The binder covers a patch of the molybdopterin synthase sulfur carrier subunit from Planctomycetota, made of two loop segments and part of a helix. Every structure and binding outcome here is a computational prediction, and none comes from an assay.

Target sequence: MKVRVLFFASVADAAGTRSLDAELGNRATVADLRRKLEKDRPRLAGRLGKCAAAVNTVVVSPARALADGDEVAFLPPVSGGAE

Starting antibody Fv: VH: EVKLEESGGGLVQPGGSMKLSCAASGFTFSDYFMDWVRQSPEKGLEWVAEIQIKKNGYAIHYAESVKGRFTVSRDDSKSSVYLQMNSLRAEDTGIYYCSGYPLEYWGQGTLVTVSA VL: QVVLTQSPGIMSASPGEKVTITCSASSSVEYMYWFQQKPGTSPKLWIYSTSELASGVPARFRGSGSGTSYSLTISRMEAEDAATYYCQQAGNDVLTFGGGTKLEIK

A model of the two together, with the target as the first chain:
């Protein structure tokens, strides 16, 4: 399957792009995507686990399974806390 | 709270038919691939069928052992998944679970006994 | 289809012992999943994506491996860990499970 990945703030800087397409095996989870991205782009190593993940704008757990055409955003923690 | 509740199991003779239902609540059912998994002492856990989501065209896959005899379906408006089982055999005996992929959510199961 | 072979089939461990359960795949798989099941209950997702602990799983559990060789490790056995553990893979749109490892407390 193919998913669209969005990176924000410092994570986009580390990825070298604000977006990319990723190809995954069927039944892959958000955690599987994170691991693939960190393997493929070493500057992301250790960074995506600190992010919230949103699938189609909804924040989800890392165990969430992905579907073809999903949009996955990695959202780093906001500086200064939640309001 | 996530709940999955299977129903429709019971005793049936070989060659018979049975329909299982699974009612879900506590999560966005339409976002989850749904699977049927069965368990018996002889075979342990055995995957039976998958039905995917609307975005994927409700794609369906079956284990080879049930292909042509079982039909999976879902009704997103009722948050329910179904398993129609035809031409039942003794080896189909077991506890049938519905589960939300990656098999994170499980019901308590419903017992299907196929016995002459 | 990928055949998963778990070893051992049955084992016992005393409280505090290190426990290792293995899962061998007949061909390479990308990720392994592990389930815990106690008698009279449904299986529970225990480890996903090879090494990620599911919610509520004690930190003494660890998953590891790659390719055809995967393991579940308990650093120090506790009585509540007595259960049957299953490995599972989802390659090629077909899910397969290992035969299970029954872990008993001594």
């Amino acid at each position: 399957m193919k998913v669209r990945v969005l990176f924000f703030a410092s994570v986009a800087d580390a990825a070298g792009t604000r977006s990319l397409d990723a190809e995954l095996g069927n039944r892959a989870t958000v955690a599987d995507l994170r691991r693939k991205l960190e393997k493929d782009r070493p500057r992301l190593a250790g960074r995506l686990g600190k992010c919230a993940a949103a699938v189609n704008t909804v924040v989800v757990s890392p165990a969430r399974a992905l579907a073809d055409g999903d949009e996955v955003a990695f959202l780093p923690p906001v500086s200064g806390g939640a309001e | 709270e996530v709940k999955l509740e299977e129903s429709g199991g019971g005793l049936v003779q070989p060659g018979g038919s049975m329909k299982l239902s699974c009612a879900a609540s506590g999560f966005t059912f339409s976002d989850y691939f749904m699977d049927w998994v069965r368990q018996s002492p002889e075979k342990g856990l055995e995957w039976v069928a998958e039905i995917q989501i609307k975005k994927n065209g409700y794609a369906i896959h079956y284990a080879e052992s049930v292909k042509g005899r079982f039909t999976v379906s879902r009704d997103d408006s009722k948050s329910s998944v179904y398993l129609q089982m035809n031409s039942l055999r003794a080896e189909d005996t077991g506890i049938y679970y519905c589960s939300g992929y990656p098999l994170e959510y499980w019901g308590q199961g419903t017992l299907v006994t196929v016995s002459a | 289809q990928v055949v998963l072979t778990q070893s051992p089939g049955i084992m016992s461990a005393s409280p505090g012992e290190k426990v290792t359960i293995t899962c061998s795949a007949s061909s390479s798989v990308e990720y392994m999943y592990w389930f815990q099941q106690k008698p009279g209950t449904s299986p529970k997702l225990w480890i996903y994506s090879t090494s990620e602990l599911a919610s509520g799983v004690p930190a003494r559990f660890r998953g590891s491996g790659s390719g055809t060789s995967y393991s579940l490790t308990i650093s120090r056995m506790e009585a509540e860990d007595a259960a049957t553990y299953y490995c599972q893979q989802a390659g090629n749109d077909v899910l397969t499970f290992g035969g299970g490892t029954k872990l008993e407390i001594k």

Binder residues carry HC (heavy chain) or LC (light chain), numbered sequentially along each chain, and unprefixed residues are the target's. Each candidate is compared with the working design, the best so far.

Do HC p.Phe33Tyr and LC p.Glu52Gly improve binding, or are they a liability? HC Phe33 grazes Leu66 and Ala67, while LC Glu52 forms a salt bridge with Arg34.

Prediction: They are a liability. No reliable pose emerges. Glycine cannot pair with Arg34, a plausible cost, though the changes are not tested separately.

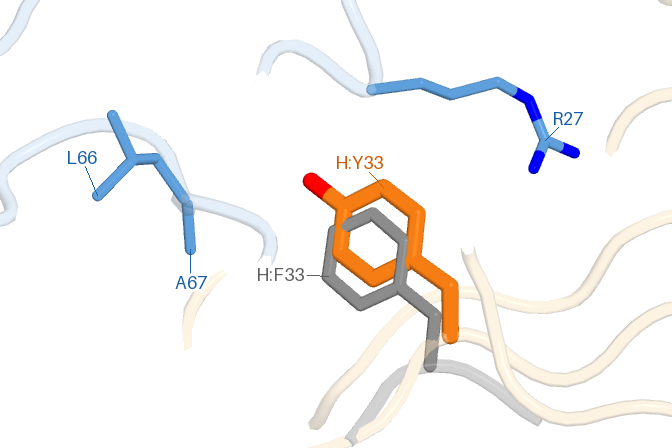
HC p.Phe33Tyr near Arg27, Leu66 and Ala67, with the old side chain gray, the new one orange and target residues blue. These views use one predicted model apiece and draw its polar contacts as dashes; the discussion ignores those that don't recur across predictions.

What is the binding outcome of HC p.Tyr101His, LC p.Glu30Leu and LC p.Thr50Ala? HC Tyr101 hydrogen-bonds to the Arg27 backbone and rests against Arg27 and Ala65. LC Glu30 brushes Gly25, and LC Thr50 has no stable contact.

Prediction: Essentially unchanged binding, so the working design stays. Histidine keeps the tyrosine's contacts and adds a hydrogen bond to Arg27, and LC Tyr31 reaches Gly25. Losses elsewhere, including LC Asp93's bond to Asn26, may offset this.

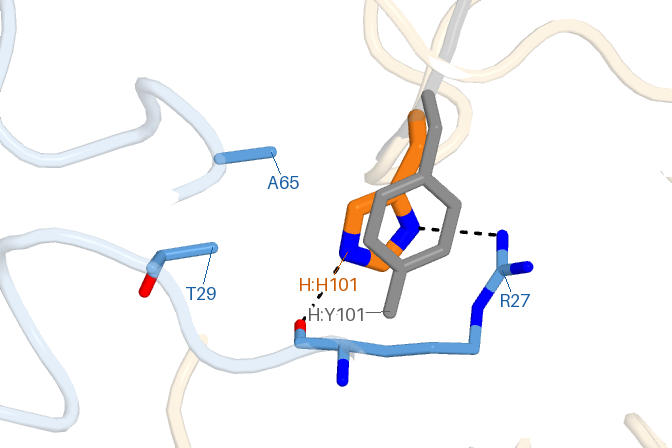
HC p.Tyr101His with Arg27, Thr29 and Ala65.

Does a candidate with HC p.Glu104Tyr and LC p.Tyr31Phe bind better or worse? HC Glu104 skims Ser61 and Ala63, and LC Tyr31 lies against Asp32 and Arg35.

Prediction: Worse; binding drops. The placement is uncertain, so contacts cannot show whether the added ring or the missing hydroxyl matters.

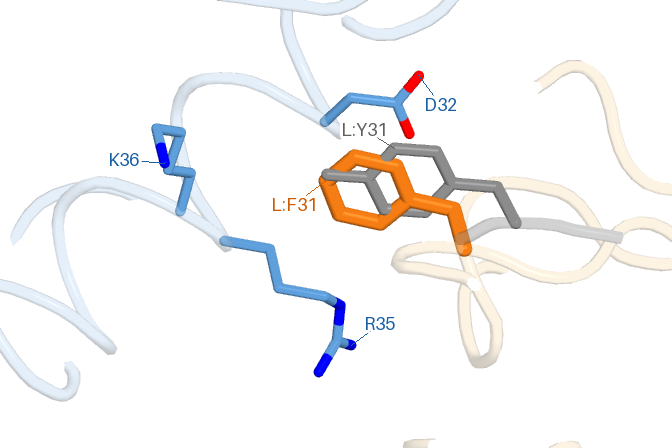
LC p.Tyr31Phe with Asp32, Arg35 and Lys36.

With LC p.Tyr48Trp and LC p.Ser51Asp, does binding drop? LC Tyr48, a framework residue, covers Ala31, Pro62 and Ala63. LC Ser51 just reaches Arg35.

Prediction: Yes, it drops, and no dependable pose is found. Tryptophan may be too bulky for this shallow, nonpolar spot.

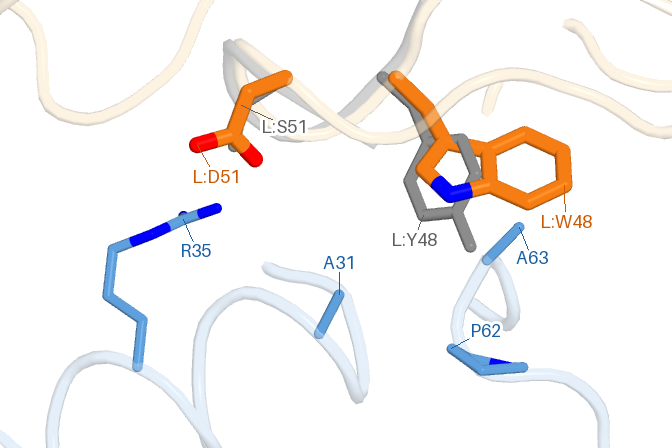
LC p.Tyr48Trp and LC p.Ser51Asp laid onto the earlier design's pose, with Ala31, Arg35, Pro62 and Ala63.

Will HC p.Tyr101His and LC p.Ala90Gly let the binder engage more strongly? Both original residues press against Arg27.

Prediction: No, less strongly, with an unresolved pose. Histidine was tolerated earlier, so suspicion falls on glycine, which removes a methyl group and may loosen CDR-L3.

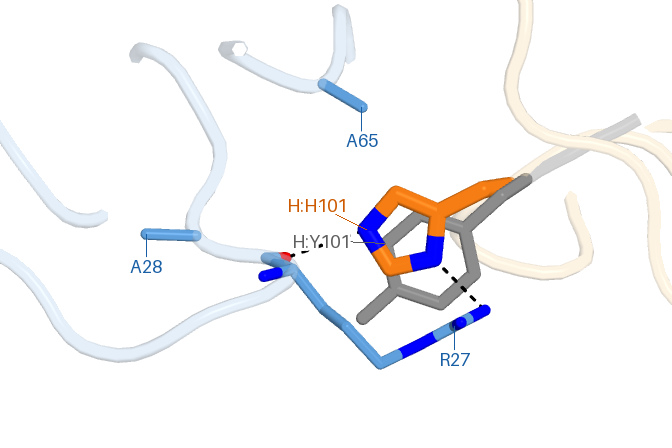
HC p.Tyr101His with Arg27, Ala28 and Ala65.

Do HC p.Tyr101Arg, LC p.Tyr31Trp and LC p.Leu95Tyr leave binding unchanged? HC Tyr101 and LC Leu95 flank Arg27, and LC Tyr31 meets Asp32 and Arg35.

Prediction: No, binding falls sharply. Without a trustworthy pose the cause is uncertain, but a positive charge beside Arg27 may repel it, and larger rings may crowd the interface.

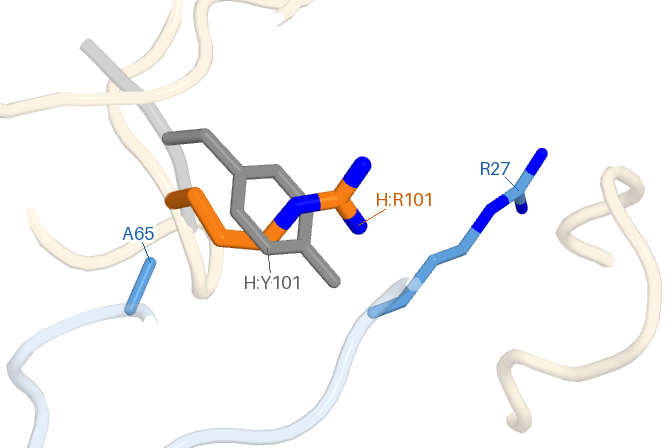
HC p.Tyr101Arg with Arg27 and Ala65.

Are LC p.Tyr48Val and LC p.Leu95Glu an improvement or a liability? LC Tyr48 spans Ala31, Pro62 and Ala63, and LC Leu95 leans on Arg27.

Prediction: They improve binding, and both are carried forward. Valine touches the same patch only lightly. Glutamate forms a salt bridge with Arg27, while HC Asp35 loses its own. HC Glu104 now packs against Ala63 and LC Tyr33 bonds to Thr29, so the smaller side chain may let its neighbours settle closer.

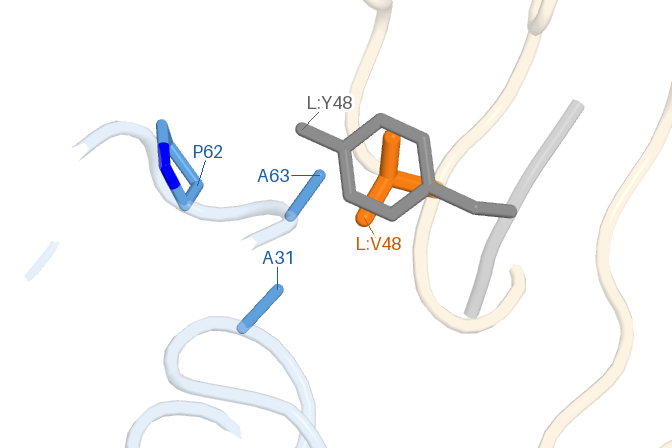
LC p.Tyr48Val with Ala31, Pro62 and Ala63.

How does binding fare with HC p.Asp35Asn, LC p.Tyr31Phe and LC p.Tyr33Asp? HC Asp35 now has no lasting contact. LC Tyr31 sits against Asp32 and Arg35, and LC Tyr33 hydrogen-bonds to Thr29 and Asp32.

Prediction: Severely impaired binding, with no credible pose. Aspartate probably cannot reach the tyrosine's partners and would bring like charge near Asp32.

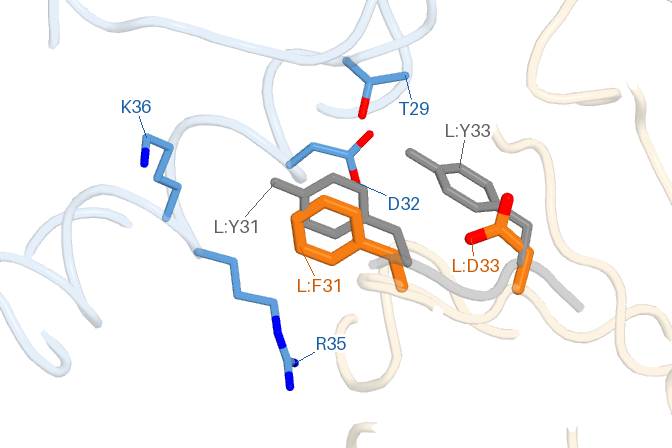
LC p.Tyr31Phe and LC p.Tyr33Asp with Thr29, Asp32, Arg35 and Lys36.

Is binding better or worse with HC p.Tyr101His, HC p.Leu103Phe and LC p.Asn92Asp? HC Tyr101 holds Arg27 and Ala65, HC Leu103 has no regular contact, and LC Asn92 grazes Arg27.

Prediction: Better; all three join the working design. Histidine retains the Arg27 backbone bond, phenylalanine makes no steady contact, and the LC Asp92 backbone bonds to Arg27. Extra negative charge near that arginine may help, although salt bridges to Arg64 and Asp70 disappear and no change is isolated.

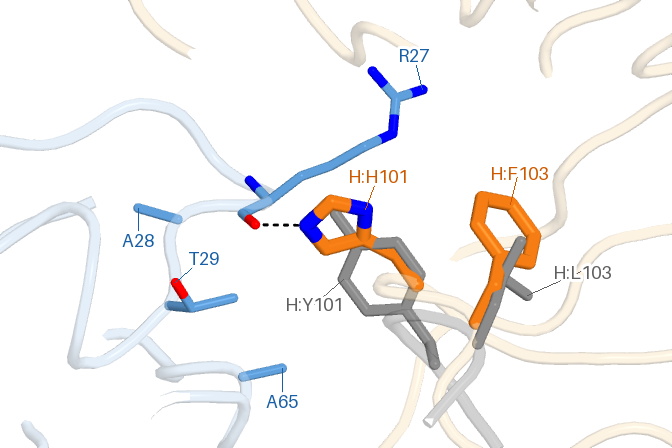
HC p.Tyr101His and HC p.Leu103Phe with Arg27, Ala28, Thr29 and Ala65.

Does binding drop with LC p.Val48Leu and LC p.Glu95Leu? LC Val48 now rests on Ala63, and LC Glu95 forms a salt bridge with Arg27.

Prediction: No, it climbs, and both are kept. LC Leu48 covers Ala31, Pro62 and Ala63, suggesting a fuller nonpolar fit. LC Leu95 still packs against Arg27, so that salt bridge appears dispensable. HC Lys55 regains its pairing with Asp70.

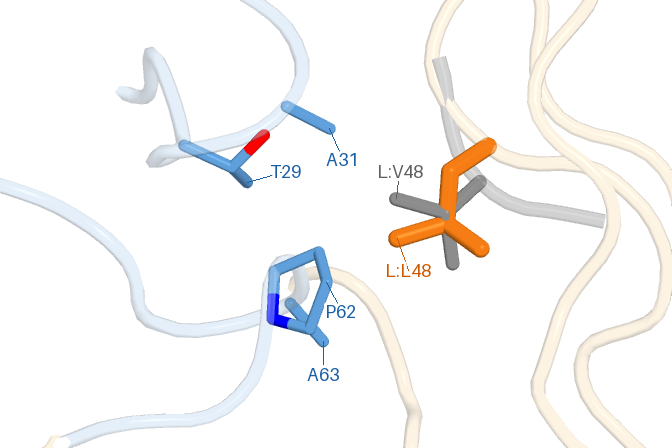
LC p.Val48Leu with Thr29, Ala31, Pro62 and Ala63.

Will LC p.Thr50Ala and LC p.Val94Pro strengthen engagement? LC Thr50 now lies against Arg35, and LC Val94 brushes Arg27.

Prediction: No, it is about as strong, and neither is adopted. LC Tyr31 gains Gly25 and Ala28, but the LC Asp92 and LC Asp93 backbones release Arg27. Proline may reshape that loop, cancelling the gain.

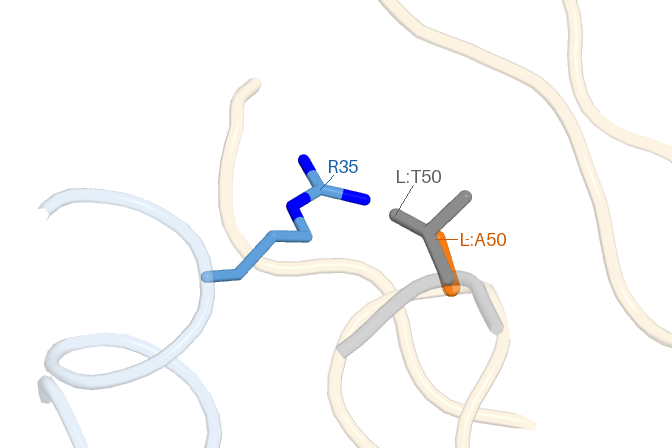
LC p.Thr50Ala with Arg35.

Is binding unchanged by LC p.Tyr31His and LC p.Leu48Phe? LC Tyr31 contacts Asp32 and Arg35, while LC Leu48 covers Ala31, Pro62 and Ala63.

Prediction: No, it goes far down. Histidine bonds to Asp32 but leaves Arg35, and phenylalanine loses Ala31. The LC Tyr33 bond to Thr29 and HC Glu104 packing on Ala63 also vanish, as though the ring at LC position 48 props the surfaces apart.

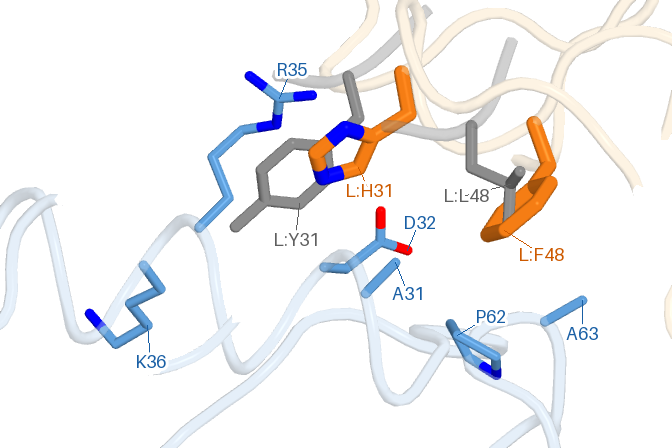
LC p.Leu48Phe and LC p.Tyr31His with Ala31, Asp32, Arg35, Lys36, Pro62 and Ala63.

Do HC p.Glu104Gly, LC p.Leu48Tyr and LC p.Asp93Asn help or hinder binding? HC Glu104 bonds to Ser61 and shares Ala63 with LC Leu48. The LC Asp93 backbone bonds to Arg27.

Prediction: They are a major liability, leaving the pose undetermined. Losing the Ser61 bond, restoring a ring and removing charge near Arg27 could each contribute.

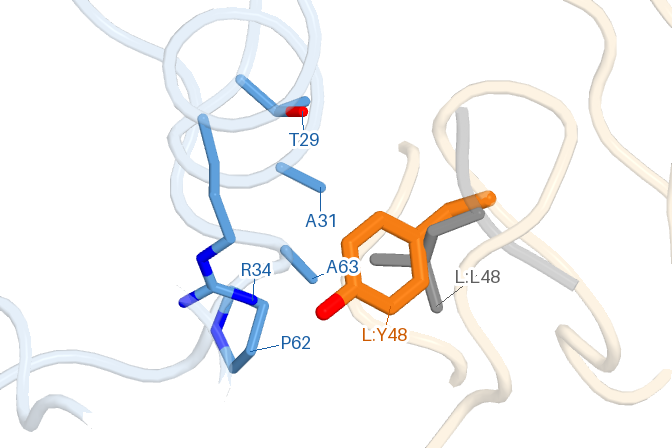
LC p.Leu48Tyr laid onto the earlier design's pose, with Thr29, Ala31, Arg34, Pro62 and Ala63.

What happens to binding with LC p.Leu48Tyr, LC p.Ser51Val and LC p.Leu95Pro? LC Leu48 sits on its nonpolar patch, LC Ser51 hydrogen-bonds to Arg35, and LC Leu95 touches Arg27.

Prediction: Greatly impaired binding. Tyrosine and proline keep their predecessors' partners, but valine has no hydroxyl for Arg35. HC Glu104 loses Ser61 and Ala63, again suggesting that a ring at LC position 48 displaces its neighbours.

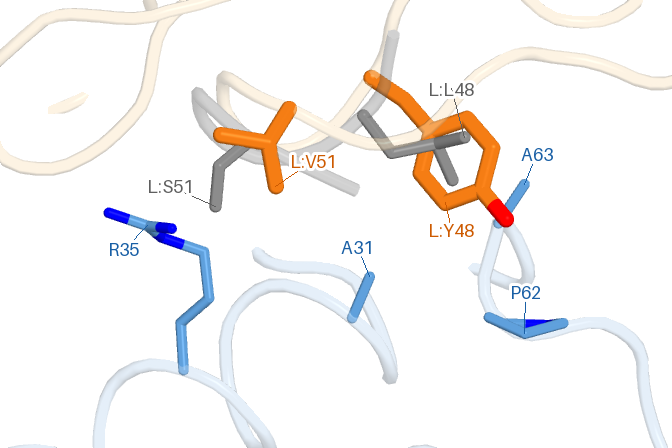
LC p.Leu48Tyr and LC p.Ser51Val with Ala31, Arg35, Pro62 and Ala63.

Would a candidate carrying HC p.Gly57Asn, LC p.Glu30Leu and LC p.Thr50Ala bind the target better or worse than the working design? HC Gly57 and LC Glu30 lack stable contacts, and LC Thr50 rests against Arg35.

Prediction: Better; all three are kept. The new residues make little or no contact, but LC Tyr31 bonds to the Gly25 backbone and packs against Gly25 and Arg27. That bond appears in every candidate with LC Ala50, including two neutral ones, so it cannot alone explain the gain.

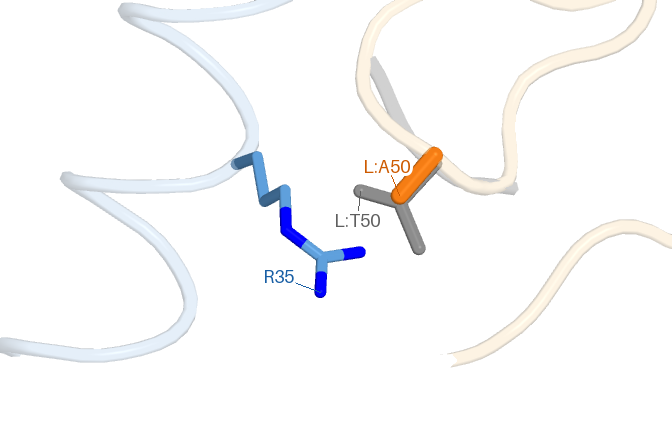
LC p.Thr50Ala with Arg35.

This candidate is the overall best, with a confidently modelled interface and far better predicted binding than the start. It carries HC p.Gly57Asn, HC p.Tyr101His, HC p.Leu103Phe, LC p.Glu30Leu, LC p.Tyr48Leu, LC p.Thr50Ala and LC p.Asn92Asp.

Final sequence: VH: EVKLEESGGGLVQPGGSMKLSCAASGFTFSDYFMDWVRQSPEKGLEWVAEIQIKKNNYAIHYAESVKGRFTVSRDDSKSSVYLQMNSLRAEDTGIYYCSGHPFEYWGQGTLVTVSA VL: QVVLTQSPGIMSASPGEKVTITCSASSSVLYMYWFQQKPGTSPKLWILSASELASGVPARFRGSGSGTSYSLTISRMEAEDAATYYCQQAGDDVLTFGGGTKLEIK

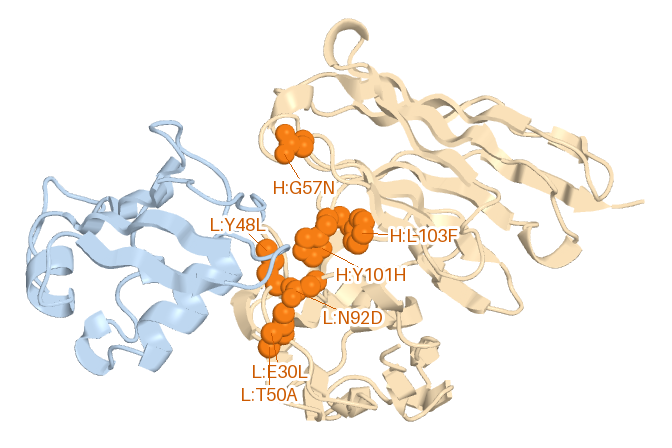
The whole final complex, with the target pale blue, the binder pale orange and side chains that differ from the start as orange spheres.

The predictions favor surrounding Arg27 with an acid at HC Glu50, packing from HC His101 and LC Leu95, and backbone hydrogen bonds from LC Gly91, LC Asp92 and LC Asp93. Over Ala31, Pro62 and Ala63, they favor a medium aliphatic side chain, LC Leu48, with HC Pro102 and HC Glu104 alongside. Along the helix, they favor tyrosines at LC positions 31 and 33, a small hydroxyl at LC Ser51 for Arg35, and an acid at LC Glu52 for Arg34. HC Lys55 supplies the opposite charge for Asp70.

They disfavor aromatic rings at LC position 48, arginine at HC position 101, and replacing either of those tyrosines or HC Glu104. Because changes always come in groups, these preferences remain inferences.